The target is arsenate reductase, an enzyme that reduces arsenate to arsenite. The site spans helices and adjoining loops, where nonpolar side chains lie among charged, mostly acidic ones.

Target sequence: MTVTIYHNPKCSTSRTTLQLIRDAGVEPRVVEYLKTPPSRAELAALAATRGLSVRDLLRTKEPLAKEMALATAPDEAILDAIAAHPILLNRPIVTSGKGGRATRPPETVKDLL

Starting antibody Fv: VH: QVQLQESGPGLVKPSETLSLTCTVSGFSLKRYNLHWVRQAPGKGLEWLGVIFSFKYAFYNTPFTSRLTISVDTSKNQFSLKLSSVTAADTAVYYCARFKDLVFGHWGQGTLVTVSS VL: EIVLTQSPDFQSVTPKEKVTITCRASQSVSEDLHWYQQKPDQSPKLLIKHASQLQSGIPSRFSGSGSGTDFTLTINSLEAEDAATYYCQQSEAWPFTFGQGTKLEIK

Predicted structure:
Amino acid sequence: MTVTIYHNPKCSTSRTTLQLIRDAGVEPRVVEYLKTPPSRAELAALAATRGLSVRDLLRTKEPLAKEMALATAPDEAILDAIAAHPILLNRPIVTSGKGGRATRPPETVKDLL
Amino acid sequence: QVQLQESGPGLVKPSETLSLTCTVSGFSLKRYNLHWVRQAPGKGLEWLGVIFSFKYAFYNTPFTSRLTISVDTSKNQFSLKLSSVTAADTAVYYCARFKDLVFGHWGQGTLVTVSS
Amino acid sequence: EIVLTQSPDFQSVTPKEKVTITCRASQSVSEDLHWYQQKPDQSPKLLIKHASQLQSGIPSRFSGSGSGTDFTLTINSLEAEDAATYYCQQSEAWPFTFGQGTKLEIK
């Protein structure tokens, strides 16, 4: 069962989460989503994962999220926006056979391992 | 350099549809970057709305039933349609670039007069 | 929606004087309050962004302050070219709104 992390190396929460996965003896599939953006279909699949929702995928602190009025947008508009602008993806997002989670704080990743 | 220019008819008859186009240069027109704002003669500025992409737009409350904003990136066009106009819709219409939560660049504006 | 109320509506001023314009929001806009200058027959021009940040190219005699609901635009040592209408605008909440404007004229 594969553990996947949608990772931003410039984000301390994302780095800490990755280290916690590795400290548990797991080598995850690492998706640097700013370099290799998830497709619209992949984002929809993430949002359907147990423990995740479309709103969990949205980085609400990102200035672009405010500029696009995403706080009140329907789910389809949020998915379209993240697909078009990967900076809008909340991070880290971790999935496993046990479900998915935006691991903020990082220690919550242990529930997926 | 960033430049914005509104264009459209100067005169529109009551009950008809006002149509305006904003032509842009100096930045990529493929996003939520442009808003419409208007100013009736001798009055203040009134924010009209924006289209973010796809089928999601935000129109100021008085205009939700009459306003349509669109973007055609292949033609570098940012457009406004306001239906069922009255004399109260007489105004200078501006397109403005919204970035970093501010309107940093404005077109010159185009006066639209609604009159028989 | 958030109502922005400017004061005064109009002021006739002498060059070299200090001018203060206020903007009060009906609810908190944090620091998402911006100031624009509009001269006759011209489009608005951004002066101050995010309450206090002077826009590039704007003379240093312009300054802004405030947070939450109470904001101030200050012109230190007014110049004749500053005769204009000044608007505050908030981008905290949709729909965006402008103050009613403050017109400054030279005596």

Binder residues carry H: (heavy chain) or L: (light chain), target residues have no prefix, and numbering is sequential along each chain. All structures and binding outcomes here are predicted, not measured.

The first mutant is H:L101R in CDR-H3, where leucine contacts K66 and E67 and hydrogen-bonds to E67 through its backbone. The predicted outcome, compared with the starting design, is a wash. Arginine keeps both contacts but loses the hydrogen bond, and the pose shifts, trading CDR-H2 contacts with A69, A73 and P74 for others with E76, D80 and A81. These changes may cancel out, and leucine stays.

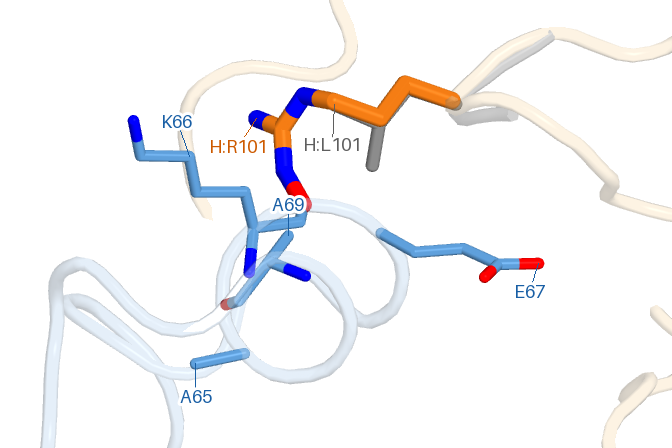
H:L101R near target K66 and E67, with the old binder laid onto the new pose, the old side chain gray, the new one orange and target residues blue. Throughout, dashed lines are the polar contacts of just the one model drawn; only those that persist from model to model count as bonds in the text.

H:R31S replaces a CDR-H1 arginine that makes no lasting target contact. The modelled interface is plausibly as stable as before. Serine makes none either, which may explain the indifference, although H:F98 loses contact with E67. The mutation is not kept.

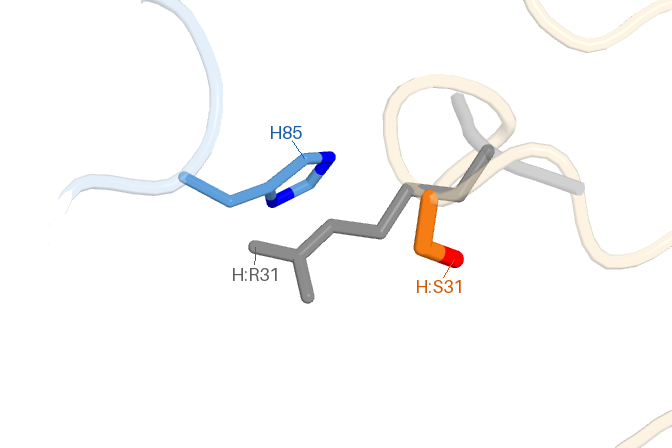
H:R31S with target H85.

H:F52M changes a CDR-H2 ring that rests against E67, M68 and A69. Set against the starting design, this mutant is a weaker predicted binder and is dropped. It cannot be placed reliably on the target; flexible methionine may support this stretch less well than a rigid ring.

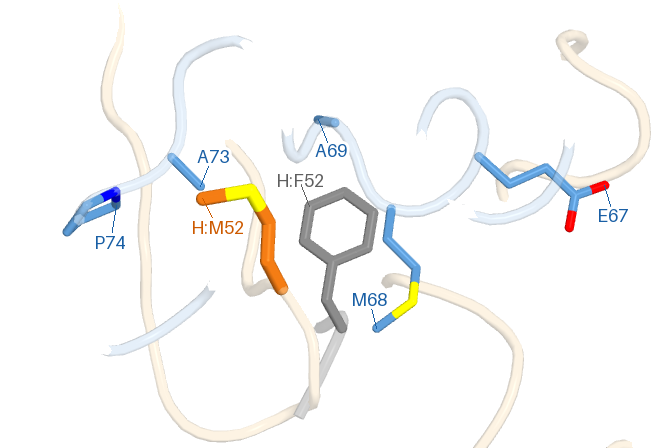
H:F52M with target E67, M68 and A69.

In H:Y56M+L:S91K, the CDR-H2 tyrosine being replaced hydrogen-bonds to the A69 backbone and contacts A69, A73, P74 and A77, while the CDR-L3 serine grazes K66. The predicted outcome is a loss, and the pair is discarded. No dependable pose emerges. Removing the ring or bringing lysine near the like-charged K66 could each be responsible.

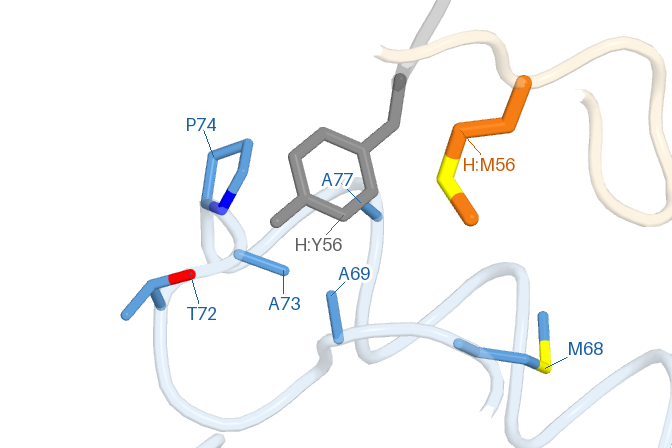
H:Y56M laid onto the earlier pose, with target A69, A73, P74 and A77.

H:F98Y adds a hydroxyl to a CDR-H3 ring lying against E67. The modelled interface is plausibly less stable, so phenylalanine stays. The new contacts are uncertain, but there may be no room for a ring with an extended tip.

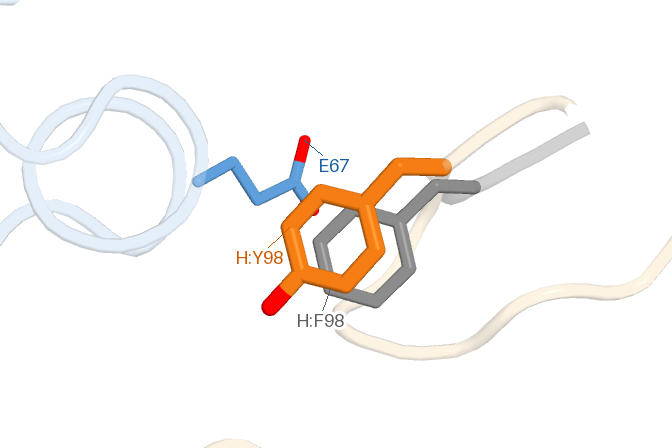
H:F98Y with target E67.

H:S53D+H:K99E alters a CDR-H2 serine without persistent contacts and a CDR-H3 lysine that brushes E67. The mutant is predicted to bind far more weakly than the starting design and is rejected. Its pose is unresolved. Added negative charge plausibly repels this acidic site, though the pair does not reveal each mutation's share.

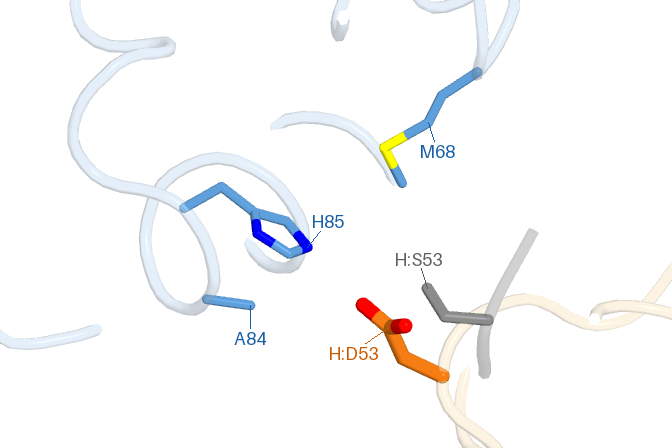
H:S53D with target M68, A84 and H85.

H:F98Q+H:K99R changes adjacent CDR-H3 residues, the ring against E67 and the lysine at its fringe. The predicted outcome is a large gain, making this the best design so far. Glutamine hydrogen-bonds to the E67 backbone, while arginine only skims E67. The pose shifts: H:F54 gains M68, A77 and A81, while H:F52 loses A69, H:Y56 loses A73 and H:L101 loses K66. The new bond and repacking probably help, but neither mutation can be credited alone.

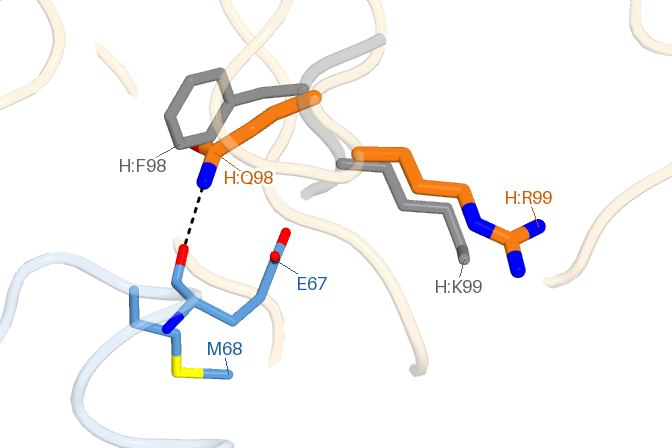
H:F98Q+H:K99R with target E67 and M68, the old binder laid onto the new pose.

On this background, H:R31D+H:S53D replaces an arginine with no regular partner and a serine just within reach of M68. The modelled interface is plausibly far less stable, and neither mutation is kept. No clear pose is found, and electrostatic repulsion is again a reasonable explanation.

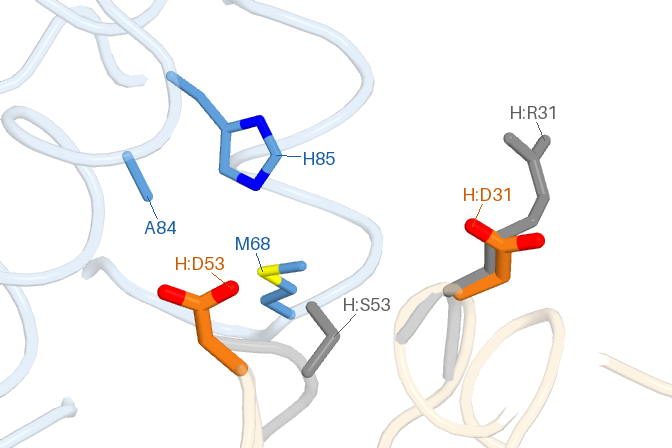
H:R31D+H:S53D laid onto the earlier pose, with target M68, A84 and H85.

H:S53D alone changes that serine at the edge of M68. Against the best design so far, it is a far weaker predicted binder and is dropped. Although its contacts are unresolved, this aspartate suffices for a large loss, perhaps because it brings negative charge toward D80 or is costly to strip of water.

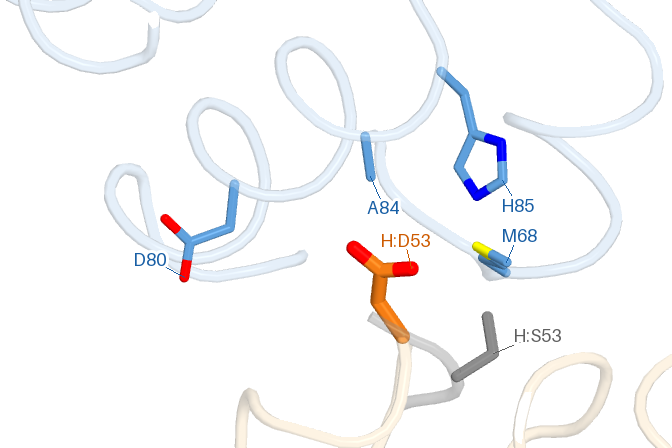
H:S53D laid onto the earlier pose, with target M68, D80 and H85.

H:R99E reverses the charge of the arginine that skims E67. The predicted outcome is a large loss, so arginine stays. The mutant has no trustworthy pose. Since both lysine and arginine are accommodated here, charge near E67 probably matters more than direct contact.

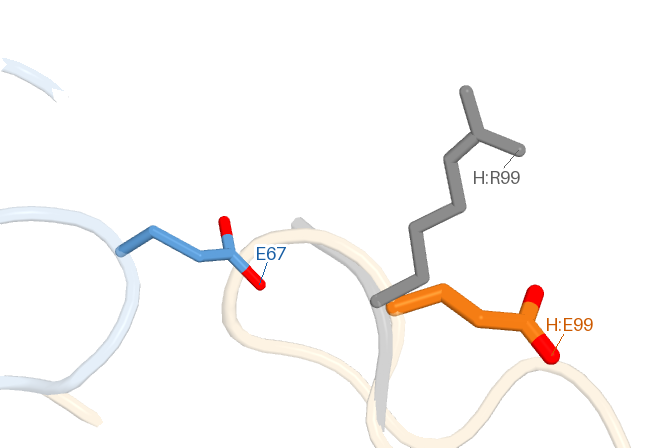
H:R99E laid onto the earlier pose, with target E67.

H:F58L replaces a CDR-H2 phenylalanine that sits against P74. The modelled interface is plausibly more stable, and the mutation is carried forward. Leucine touches the same proline, so the contacts do not explain the gain; the smaller side chain may simply fit more easily.

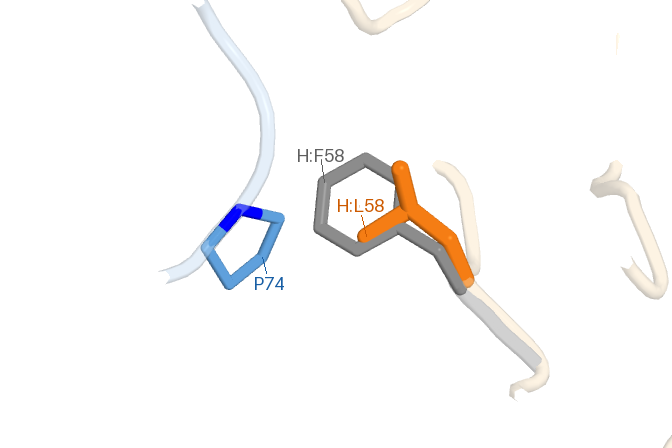
H:F58L with target P74.

H:L101R now returns in a design where leucine contacts only E67. Set against the best design so far, the mutant is a stronger predicted binder and takes its place. Arginine keeps that contact, hydrogen-bonds to the K66 backbone and bonds to E67 through its own backbone, while H:Q98 gains another hydrogen bond to E67. Because this mutation was neutral earlier, its benefit seems to depend on the intervening mutations and shifted pose.

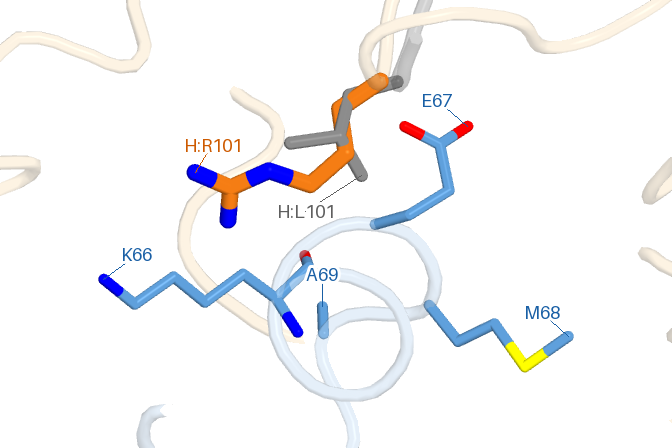
H:L101R with target K66, E67, M68 and A69.

H:F52W enlarges the CDR-H2 ring that now rests on M68. The predicted outcome is a loss, and phenylalanine is retained. Tryptophan contacts M68, L70 and A73 and hydrogen-bonds to the M68 backbone, while L:W94 gains T72 and L:F96 gains A69. However, L:W94 loses its packing and hydrogen bond with M68, suggesting that the larger ring displaces interactions worth more than those it adds.

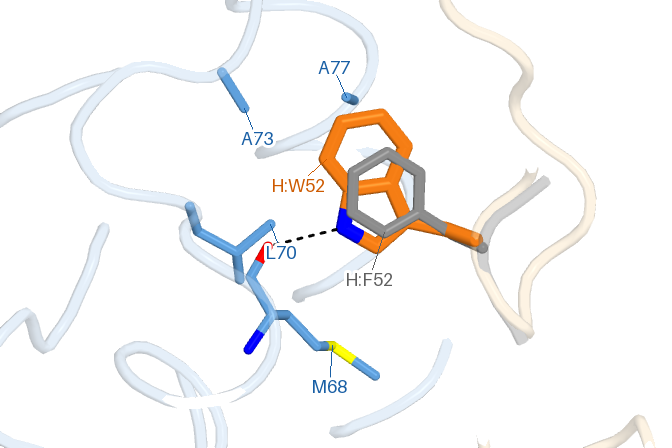
H:F52W with target M68, L70 and A73.

H:Y56M, this time alone, replaces a tyrosine now lying against E76 and A77. The modelled interface is plausibly less stable, so tyrosine stays. Methionine reaches the same residues, leaving the loss unexplained by contacts, though a flat ring may cover this helix better.

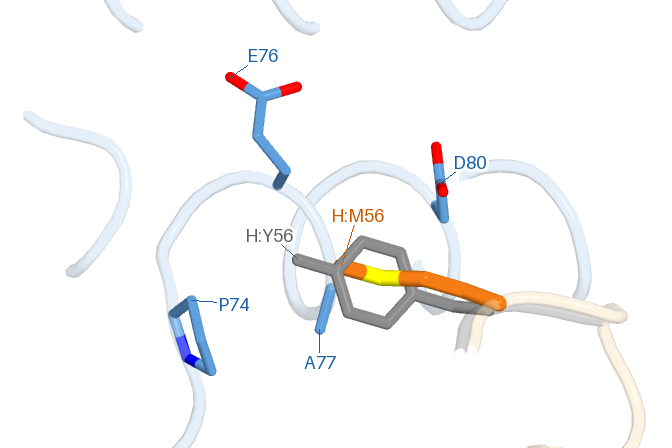
H:Y56M with target E76 and A77.

H:Y56G removes that side chain from E76 and A77 altogether. The mutant is a far weaker predicted binder than the best design so far and is rejected. Glycine makes only a glancing contact with D80, H:F52 loses M68 and H:F54 loses A77. Lost bulk and added flexibility probably loosen the neighbouring rings, which would explain why methionine costs less.

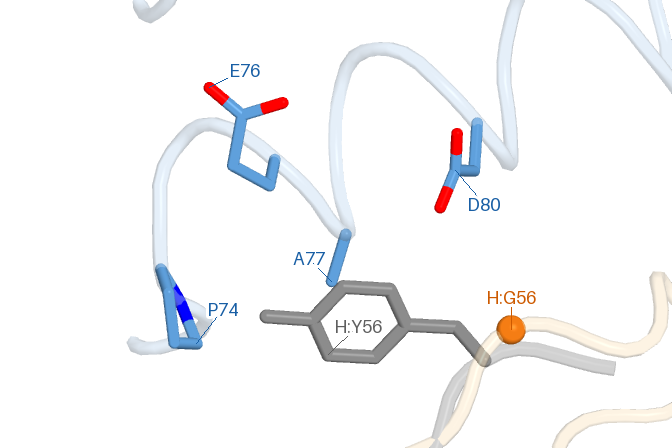
H:Y56G with target E76, A77 and D80.

L:W94M replaces a CDR-L3 tryptophan that contacts M68, A69 and A73, hydrogen-bonds to the M68 and A69 backbones, and bonds to T72 through its own backbone. The predicted outcome is a large loss, and tryptophan is kept. The mutant's placement is uncertain, but methionine lacks both the broad ring and the indole NH that probably secure this loop.

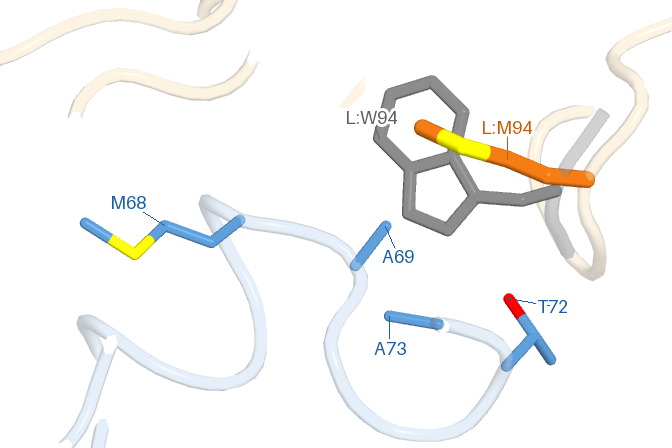
L:W94M with target M68, A69, T72 and A73.

The best design overall is H:F58L+H:F98Q+H:K99R+H:L101R. It has a confidently modelled interface and is predicted to bind far better than the starting design.

Final sequence: VH: QVQLQESGPGLVKPSETLSLTCTVSGFSLKRYNLHWVRQAPGKGLEWLGVIFSFKYALYNTPFTSRLTISVDTSKNQFSLKLSSVTAADTAVYYCARQRDRVFGHWGQGTLVTVSS VL: EIVLTQSPDFQSVTPKEKVTITCRASQSVSEDLHWYQQKPDQSPKLLIKHASQLQSGIPSRFSGSGSGTDFTLTINSLEAEDAATYYCQQSEAWPFTFGQGTKLEIK

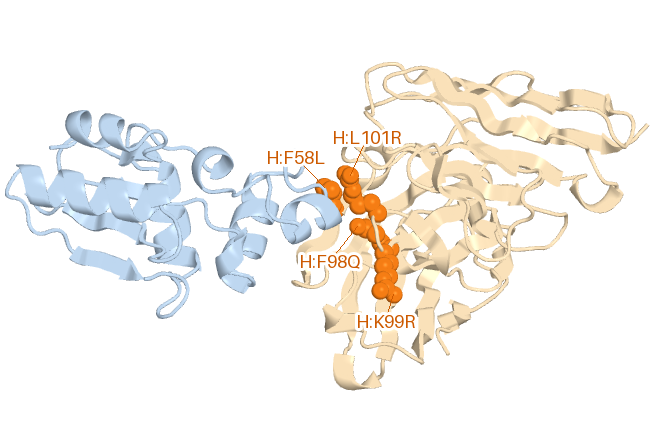
The final complex, with the target pale blue, the binder pale orange and side chains that differ from the start as orange spheres.

The predictions favor a binder that meets K66 and E67 with hydrogen bonds and covers the surface from M68 to A81 with aromatic and nonpolar side chains. In CDR-H3, this means H:Q98 together with a positive residue at H:99 and, in that setting, H:R101, alongside the backbone bond from H:D100 to E67. In CDR-H2, it means H:F52 on M68, H:F54 across M68, A77, D80 and A81, H:Y56 on E76 and A77, and the smaller H:L58 on P74. L:W94 supplies both packing and hydrogen bonds around M68 and A69.

The predictions disfavor acidic residues at H:53 and H:99, even though these positions hardly reach the target. They also disfavor methionine in place of the rings at H:52, H:56 and L:94, glycine at H:56, and enlargement to tryptophan at H:52 or tyrosine at H:98.